The starting design is an antibody Fv directed at an SCP2 domain-containing protein from Actinomycetes.

Target sequence: MAMKFLSDEWCAAAMKAINDNPAVYRGFRDPKTFDHKMYFGLLDKPEVISYFTFEGGKVTEWTEEKIHGDGPFDFGLRATVDAFRQAAEGRVEGGKLLMGGLLKVTDGQISLAIQNAGAFNNFLLSFGQVDTDWDV

Starting design: VH: EVQLQQSGPELVKPGASVKVSCKASGYTFTSYSMYWVKQSHGKSLEWIGYILPKAGSTSYNQKFKGKATLTVDKSSSTAFMHLNSLTSEDSAVYYCARDLDGFGFALGYWGQGTSVTVSS VL: DIVLTQSPASLAVSLGQRATISCKASQSLSIYGVNLLNWYQQKPGQPPKLLIYAASSRASAIPARFSGSGSGTDFTLNIHPVQEEDAATYYCQQAKEDPLTFGGGTKLEIK

Structure prediction before any mutation:
């Protein structure tokens, strides 16, 4: 059965897909010191959101629960389902979506993604390895 | 080790078509865009377009729309550029290049080049 | 299209001296504090080789004698100290918007 995008079960599968994708780790400028509190969510349904933690360039937890409270967040990203899906399916480069404003940085600095562009792009592409229910 | 191996030189007549291949190895083929670049003799470099191998989505320099068609074969990790209706102005060395990091900020890895010569 | 103008078109530099190559863009290449200007080296019969990306970041295995600087519309590649193997043509390239465009090149000779 497909897992609802950004649900707890989806996040567990995505975390594995991301950590197993060497292009993500290799895409960081300095993965061993990449330690951040983050979230991804929807623009049009703000309650659809999940929170994750990078430690040493690996995702160590990812959940719908507010594990980071109200922040501060080093990076938060919101977009429509369609924008996330296009990136996940490799139809549009994640960088193009970000520069075009379809992936919107809602917390932190866009420079974190730009400085770690290879990791960012391949993080999103890894979503395509998860059997995803995009009807959220 | 990232490697891009291109097909050999082509000598063709005006009006013909040619298909240049670029076989990728040493990385996950679907994780990075593949760019194509033209260099006419004694001139600078011109971007032709790129292809995202996962979905096959393309973007072209308008100058090359209708001239070049980019495709991939994911099973062989190979990118292709098809040039149609060749004229002497299409004589050049053509390169495939992988972006450095997946954003298209820089072309970090280059094939050895494929010489295409159109002679009457 | 963003036009990149390189200067000089050619230069000859003595071993151990400094080569300075300029690239001027027809519009700013800065976005979110990042300057999307790259430098490539090309020797005869070889593909281009990435030297510098994002104006000032050296690509992997590029010697420290290659440095990039500048922002906005004005960019510089410096080679110091110049060595015999640096004889090549150097191109700047912008990655801010499609179509990606290259400068006309600067040929460096060692005298």
């Amino acid at each position: 059965m497909a897992m609802k995008f950004l649900s707890d079960e989806w996040c567990a599968a995505a975390m594995k897909a991301i950590n197993d994708n060497p292009a993500v780790y290799r895409g960081f400028r300095d993965p061993k010191t990449f330690d951040h509190k983050m979230y991804f969510g929807l623009l049009d349904k703000p309650e659809v959101i999940s929170y994750f933690t990078f430690e040493g360039g690996k995702v160590t937890e990812w959940t719908e629960e507010k594990i980071h409270g109200d922040g501060p967040f080093d990076f938060g990203l919101r977009a429509t389902v369609d924008a996330f899906r296009q990136a996940a399916e490799g139809r549009v480069e994640g960088g193009k979506l970000l520069m075009g404003g379809l992936l919107k940085v809602t917390d932190g600095q866009i420079s974190l993604a730009i400085q770690n562009a290879g990791a960012f792009n391949n993080f999103l592409l890894s979503f395509g390895q998860v059997d995803t229910d995009w009807d959220v | 080790e990232v490697q891009l191996q291109q097909s050999g030189p082509e000598l063709v007549k005006p009006g013909a078509s040619v298909k240049v291949s670029c076989k990728a190895s040493g990385y996950t083929f679907t994780s990075y865009s593949m760019y194509w670049v033209k260099q006419s003799h004694g001139k600078s470099l011109e971007w032709i377009g790129y292809i995202l191998p996962k979905a096959g989505s393309t973007s072209y320099n308008q100058k090359f729309k209708g001239k070049a068609t980019l495709t991939v074969d994911k099973s062989s990790s190979t990118a292709f550029m098809h040039l149609n209706s060749l004229t002497s102005e299409d004589s050049a060395v053509y390169y495939c290049a992988r972006d450095l990091d997946g954003f298209g900020f820089a072309l970090g890895y280059w094939g050895q080049g494929t010489s295409v010569t159109v002679s009457s | 299209d963003i036009v990149l103008t390189q200067s000089p078109a050619s230069l000859a530099v003595s071993l151990g001296q400094r080569a300075t190559i300029s690239c001027k863009a027809s519009q700013s290449l800065s976005i979110y504090g990042v300057n999307l200007l790259n430098w490539y080296q090309q020797k005869p019969g070889q593909p281009p080789k990435l030297l510098i990306y994002a104006a000032s970041s050296r690509a992997s295995a590029i010697p420290a004698r290659f440095s990039g600087s500048g922002s906005g519309t004005d960019f510089t590649l410096n080679i110091h100290p110049v060595q015999e193997e640096d004889a090549a043509t150097y191109y700047c390239q912008q990655a801010k918007e499609d179509p990606l465009t290259f400068g006309g090149g600067t040929k460096l000779e060692i005298k």

Numbering runs sequentially along each chain. Heavy-chain CDR-H2 lies against the target's Gly90–Glu93 loop, while CDR-H3 and light-chain CDR-L1 cover a hydrophobic helical surface around target Met99 and Ile114. Light-chain Asp98 forms a salt bridge with target Lys96.

Nothing here has been assayed: structures and effects on binding are all model predictions. Each candidate is compared with the parent sequence, the best design so far, and its mutations are dropped unless stated otherwise.

## Candidate 1

Heavy-chain p.Phe103Met and light-chain p.Tyr32Trp replace two aromatics, the first touching target Gly95, Leu98, Ile114, Ala117 and Phe120, the second Met99, Ile110 and Ile114. Once both are in the sequence, predicted affinity is far lower. No reliable pose emerges; either mutation could spoil the hydrophobic fit.

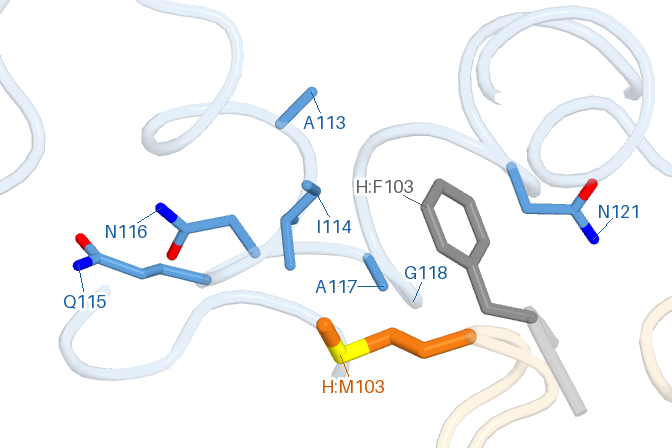
Heavy-chain p.Phe103Met overlaid on the parent pose near target Ile114 and Ala117, with the old side chain gray, the new orange and target residues blue. Dashes in these pictures mark polar contacts in a single prediction; the discussion ignores those that don't recur across predictions.

## Candidate 2

Heavy-chain p.Ser31Thr adds a methyl to a CDR-H1 residue that hydrogen-bonds to target Asn122. Engineered into the parent sequence, it greatly loosens predicted binding. The model cannot place the antibody confidently, perhaps because branching is awkward here.

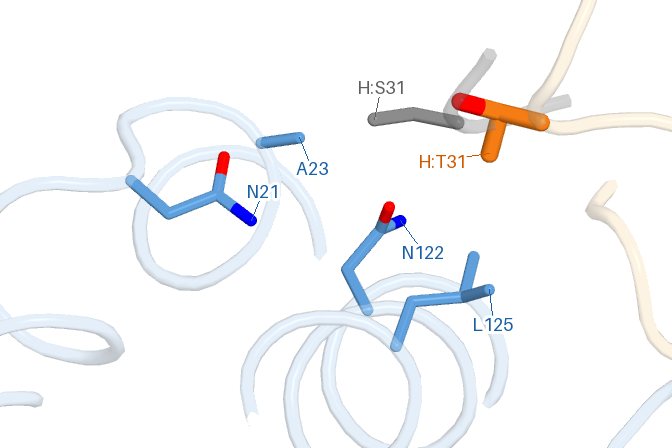
Heavy-chain p.Ser31Thr near target Asn122 and Leu125.

## Candidate 3

Heavy-chain p.Ser33His replaces a hydroxyl bonded to target Glu93. It is worth a look because it severely impairs modelled binding. The pose becomes uncertain, and the ring may not fit where serine does.

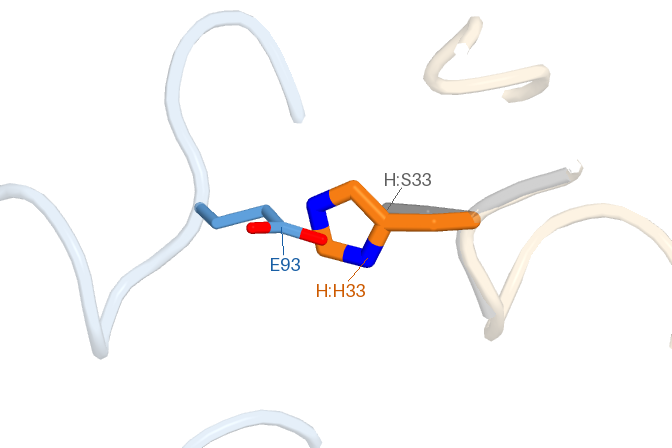
Heavy-chain p.Ser33His overlaid on the parent pose beside target Glu93.

## Candidate 4

Heavy-chain p.Tyr35Val and p.Tyr50Gln remove rings that respectively graze target Glu93 and rest against Lys96. With both in place, expected affinity falls steeply. No dependable pose remains; lost aromatic packing is a plausible cause, though the two mutations cannot be separated.

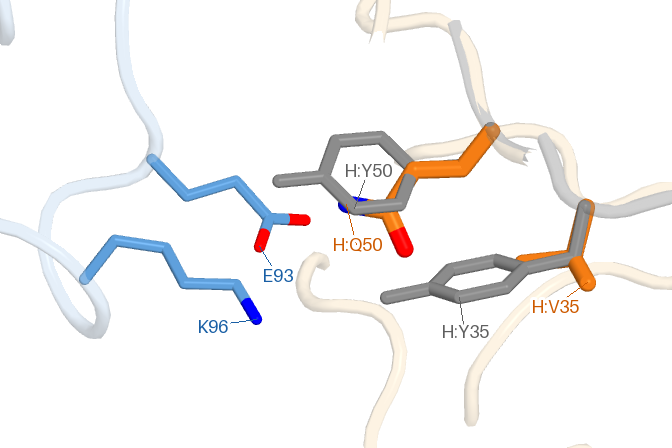
Heavy-chain p.Tyr35Val and p.Tyr50Gln overlaid on the parent pose near target Glu93 and Lys96.

## Candidate 5

Heavy-chain p.Ala55Thr enlarges a CDR-H2 residue lying against target Arg91. Introduced into the parent sequence, it sharply weakens predicted binding. The complex is no longer modelled convincingly, suggesting little tolerance for bulk here.

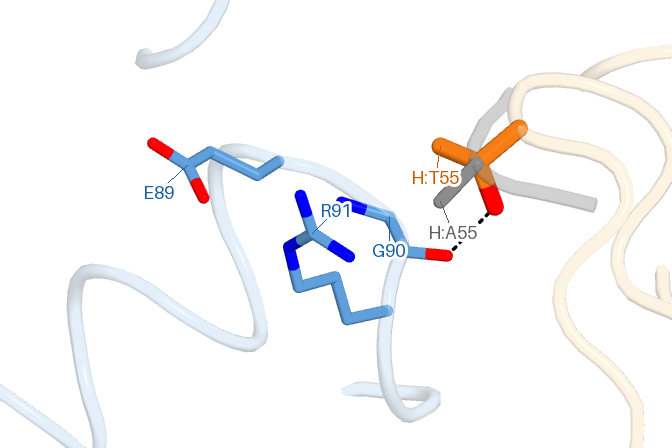
Heavy-chain p.Ala55Thr beside target Glu89, Gly90 and Arg91.

## Candidate 6

Heavy-chain p.Ser57Val replaces a serine that touches target Arg91 and hydrogen-bonds to its backbone, while heavy-chain p.Asp99Gln neutralizes a like charge near target Glu93. The pair merits attention because it badly impairs computed binding. No trustworthy pose results. Losing the hydroxyl may outweigh any relief of repulsion, but neither mutation is tested alone.

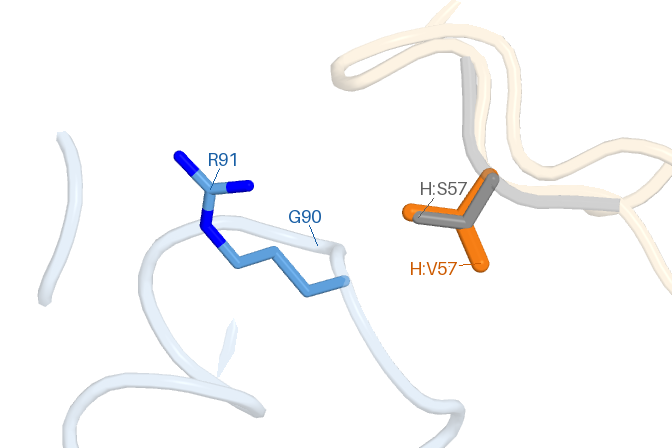
Heavy-chain p.Ser57Val overlaid on the parent pose near target Gly90 and Arg91.

## Candidate 7

Heavy-chain p.Ala55Glu puts an acid in place of the methyl touching target Arg91. Once it is in the sequence, predicted affinity is lower. Glutamate keeps that contact and adds a salt bridge to Arg91, which may only partly repay the cost of a larger side chain.

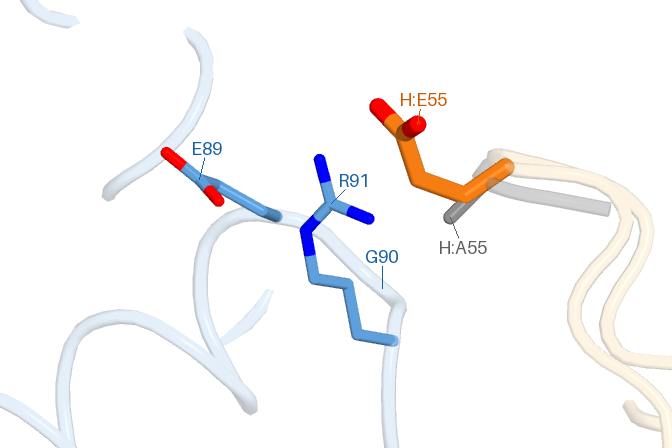
Heavy-chain p.Ala55Glu beside target Glu89 and Arg91.

## Candidate 8

Heavy-chain p.Ser31Gly removes the side chain of the residue bonded to target Asn122. Engineered into the parent sequence, it tightens predicted binding and is carried forward. Glycine bonds to Asn122 through its backbone. Taken with the threonine result, this suggests that less bulk eases the approach to this helix.

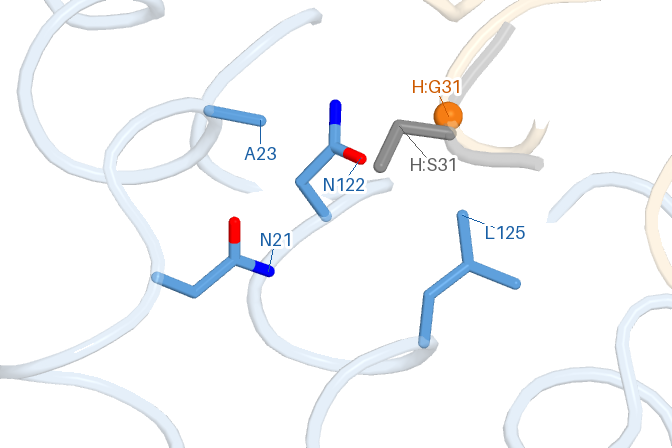
Heavy-chain p.Ser31Gly near target Asn122 and Leu125.

## Candidate 9

Light-chain p.Val34Leu lengthens a CDR-L1 residue touching target Ile114, and light-chain p.Tyr53Glu replaces a framework tyrosine hydrogen-bonded to target Arg29. The pair is worth a look because it improves modelled binding, and both join the parent sequence. Leucine stays on Ile114, glutamate makes no lasting target contact, and heavy-chain Phe103 now reaches target Asn121. Snugger packing is possible, but neither mutation can be credited alone.

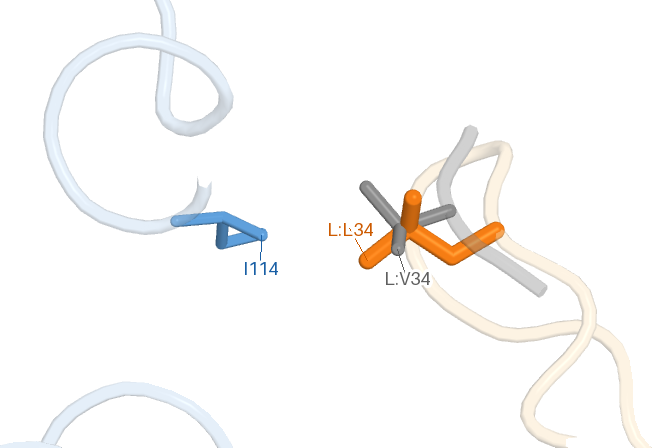
Light-chain p.Val34Leu beside target Ile114.

## Candidate 10

Heavy-chain p.Ala55Leu places a large hydrophobic group where alanine meets target Arg91. With it in place, expected affinity is much lower. Leucine touches both target Arg91 and Glu89, yet it is the third larger residue to fare poorly, so size is the likely common problem.

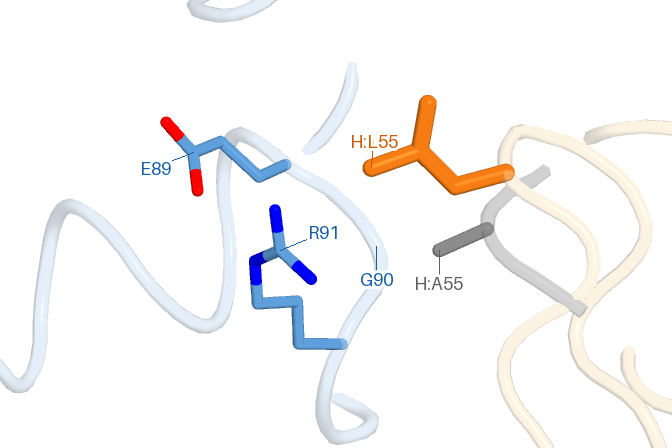
Heavy-chain p.Ala55Leu beside target Glu89 and Arg91.

## Candidate 11

Heavy-chain p.Asp101Tyr changes a CDR-H3 residue that touches target Ala117 and shares a backbone-to-backbone hydrogen bond with Gly118. Added to the parent sequence, it strengthens predicted binding and is retained. The backbone bond survives while the Ala117 contact goes. The contacts do not explain the gain, though shedding a charge beside a nonpolar surface might help.

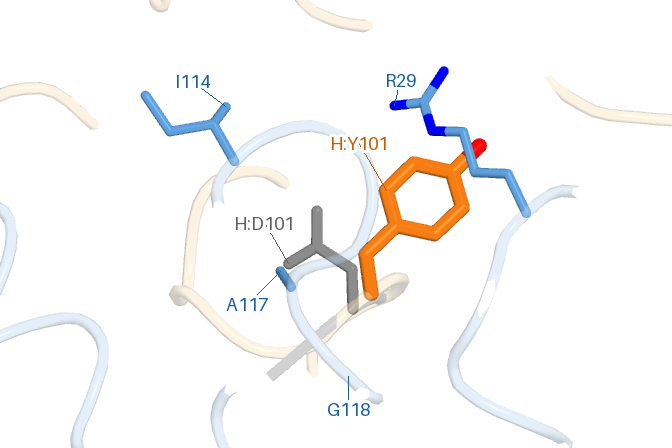
Heavy-chain p.Asp101Tyr near target Arg29, Ala117 and Gly118.

## Candidate 12

Heavy-chain p.Leu52Trp enlarges the CDR-H2 residue resting on target Val92 and Glu93. It deserves notice because it greatly impairs computed binding. The model settles on no clear pose; the indole is probably too large to sit against this loop.

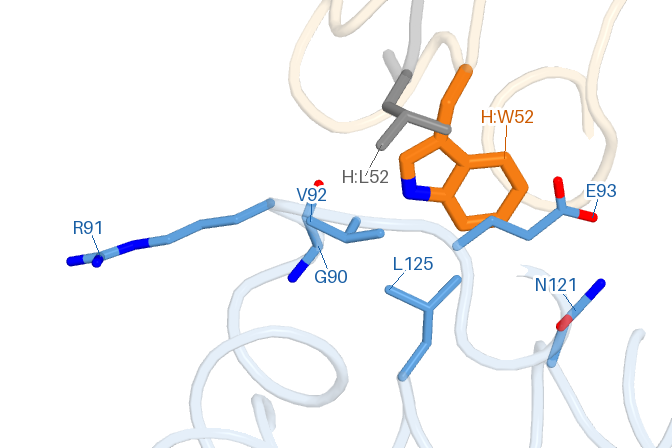
Heavy-chain p.Leu52Trp near target Val92 and Glu93.

## Candidate 13

Heavy-chain p.Gly31His and p.Phe103Trp enlarge, respectively, the glycine bonded to target Asn122 and the ring nestled among target Leu98, Ile114, Ala117 and Phe120. Once both are in the sequence, predicted affinity drops sharply. Histidine bonds to target Asn121 and Asn122 and touches Leu125. Tryptophan bonds to Asn121 and reaches Gly94 and Leu124, but leaves Ile114 and Ala117. Heavy-chain Tyr101 also loses its bond to target Gly118, so the added bulk at either site may displace CDR-H3.

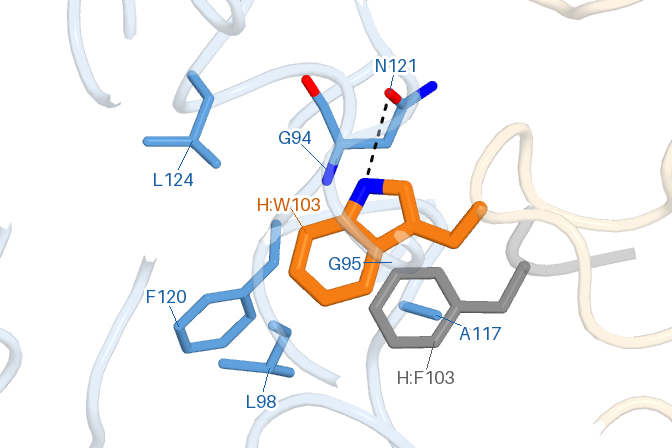
Heavy-chain p.Phe103Trp among target Leu98, Phe120, Asn121 and Leu124.

## Candidate 14

Heavy-chain p.Tyr32Arg replaces a CDR-H1 ring that only brushes target Ala23, Gly27, Gly118 and Asn122. Engineered into the parent sequence, it greatly loosens predicted binding. Arginine skims the last three, and the pose shifts. Such faint contacts explain little; the tyrosine may instead support the loop's shape.

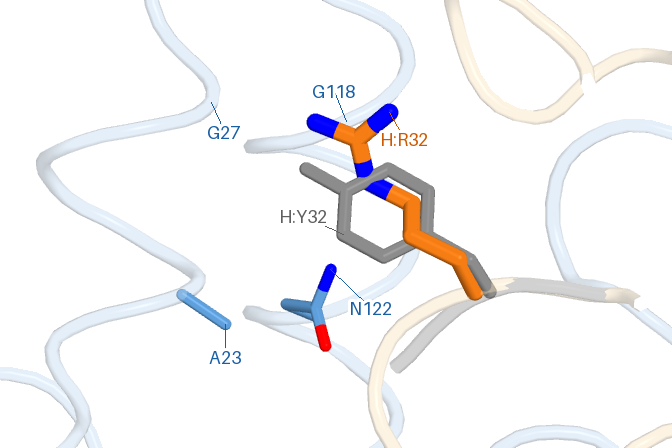
Heavy-chain p.Tyr32Arg near target Ala23, Gly27, Gly118 and Asn122.

## Candidate 15

Heavy-chain p.Tyr32Arg, at the same lightly touching position, is paired with heavy-chain p.Tyr50Lys, which replaces the ring against target Lys96. The combination is instructive because it severely impairs modelled binding. No credible pose is found. Arginine alone is already costly, and the lysine may add repulsion from Lys96.

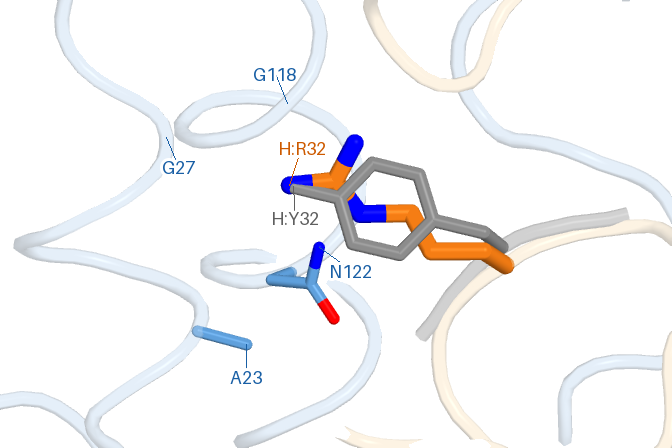
Heavy-chain p.Tyr32Arg overlaid on the parent pose near target Gly27, Gly118 and Asn122.

## Candidate 16

Light-chain p.Leu34Asn makes the residue against target Ile114 polar. With it in place, expected affinity is far lower. Asparagine still touches Ile114 and heavy-chain Tyr101 gains contacts with target Arg29 and Ala117, but heavy-chain Phe105 loses target Met99. An amide probably suits this hydrophobic surface poorly.

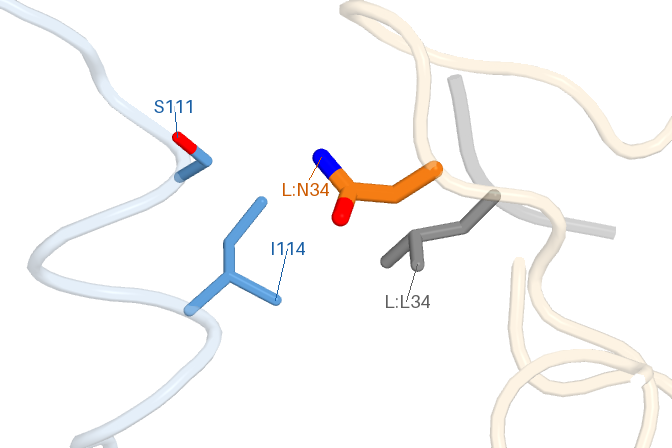
Light-chain p.Leu34Asn near target Ser111 and Ile114.

## What the predictions favor

The best design is candidate 11, carrying heavy-chain p.Ser31Gly and p.Asp101Tyr with light-chain p.Val34Leu and p.Tyr53Glu. Its interface is modelled confidently, and its predicted binding is far stronger than the starting design's.

Final design: VH: EVQLQQSGPELVKPGASVKVSCKASGYTFTGYSMYWVKQSHGKSLEWIGYILPKAGSTSYNQKFKGKATLTVDKSSSTAFMHLNSLTSEDSAVYYCARDLYGFGFALGYWGQGTSVTVSS VL: DIVLTQSPASLAVSLGQRATISCKASQSLSIYGLNLLNWYQQKPGQPPKLLIEAASSRASAIPARFSGSGSGTDFTLNIHPVQEEDAATYYCQQAKEDPLTFGGGTKLEIK

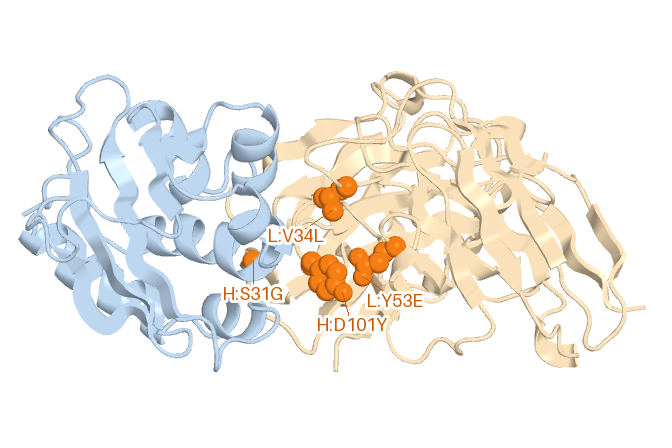
The final complex, with the target pale blue, the antibody pale orange and side chains that differ from the start as orange spheres.

The predictions favor hydrophobic cover for the target surface spanning Leu98, Met99, Ile110, Ile114 and Phe120, supplied by heavy-chain Phe103 and Phe105 and light-chain Ile31, Tyr32 and Leu34. Along the target's Gly118–Asn122 stretch, they favor backbone hydrogen bonds from heavy-chain Gly31, Tyr101 and Gly102.

The target's Gly90–Glu93 loop appears to want small or moderate partners: heavy-chain Ser33 and Ser57 for hydrogen bonds, Leu52 and Ala55 for packing. Heavy-chain Lys54 bonds to the backbone of target Ala88 and Leu125, while target Lys96 meets an aromatic ring and an acid, heavy-chain Tyr50 and light-chain Asp98.

The modelling argues against added bulk at heavy-chain positions 31, 33, 52 and 55, arginine in place of heavy-chain Tyr32, and a polar residue at light-chain position 34, even when the change brings new contacts.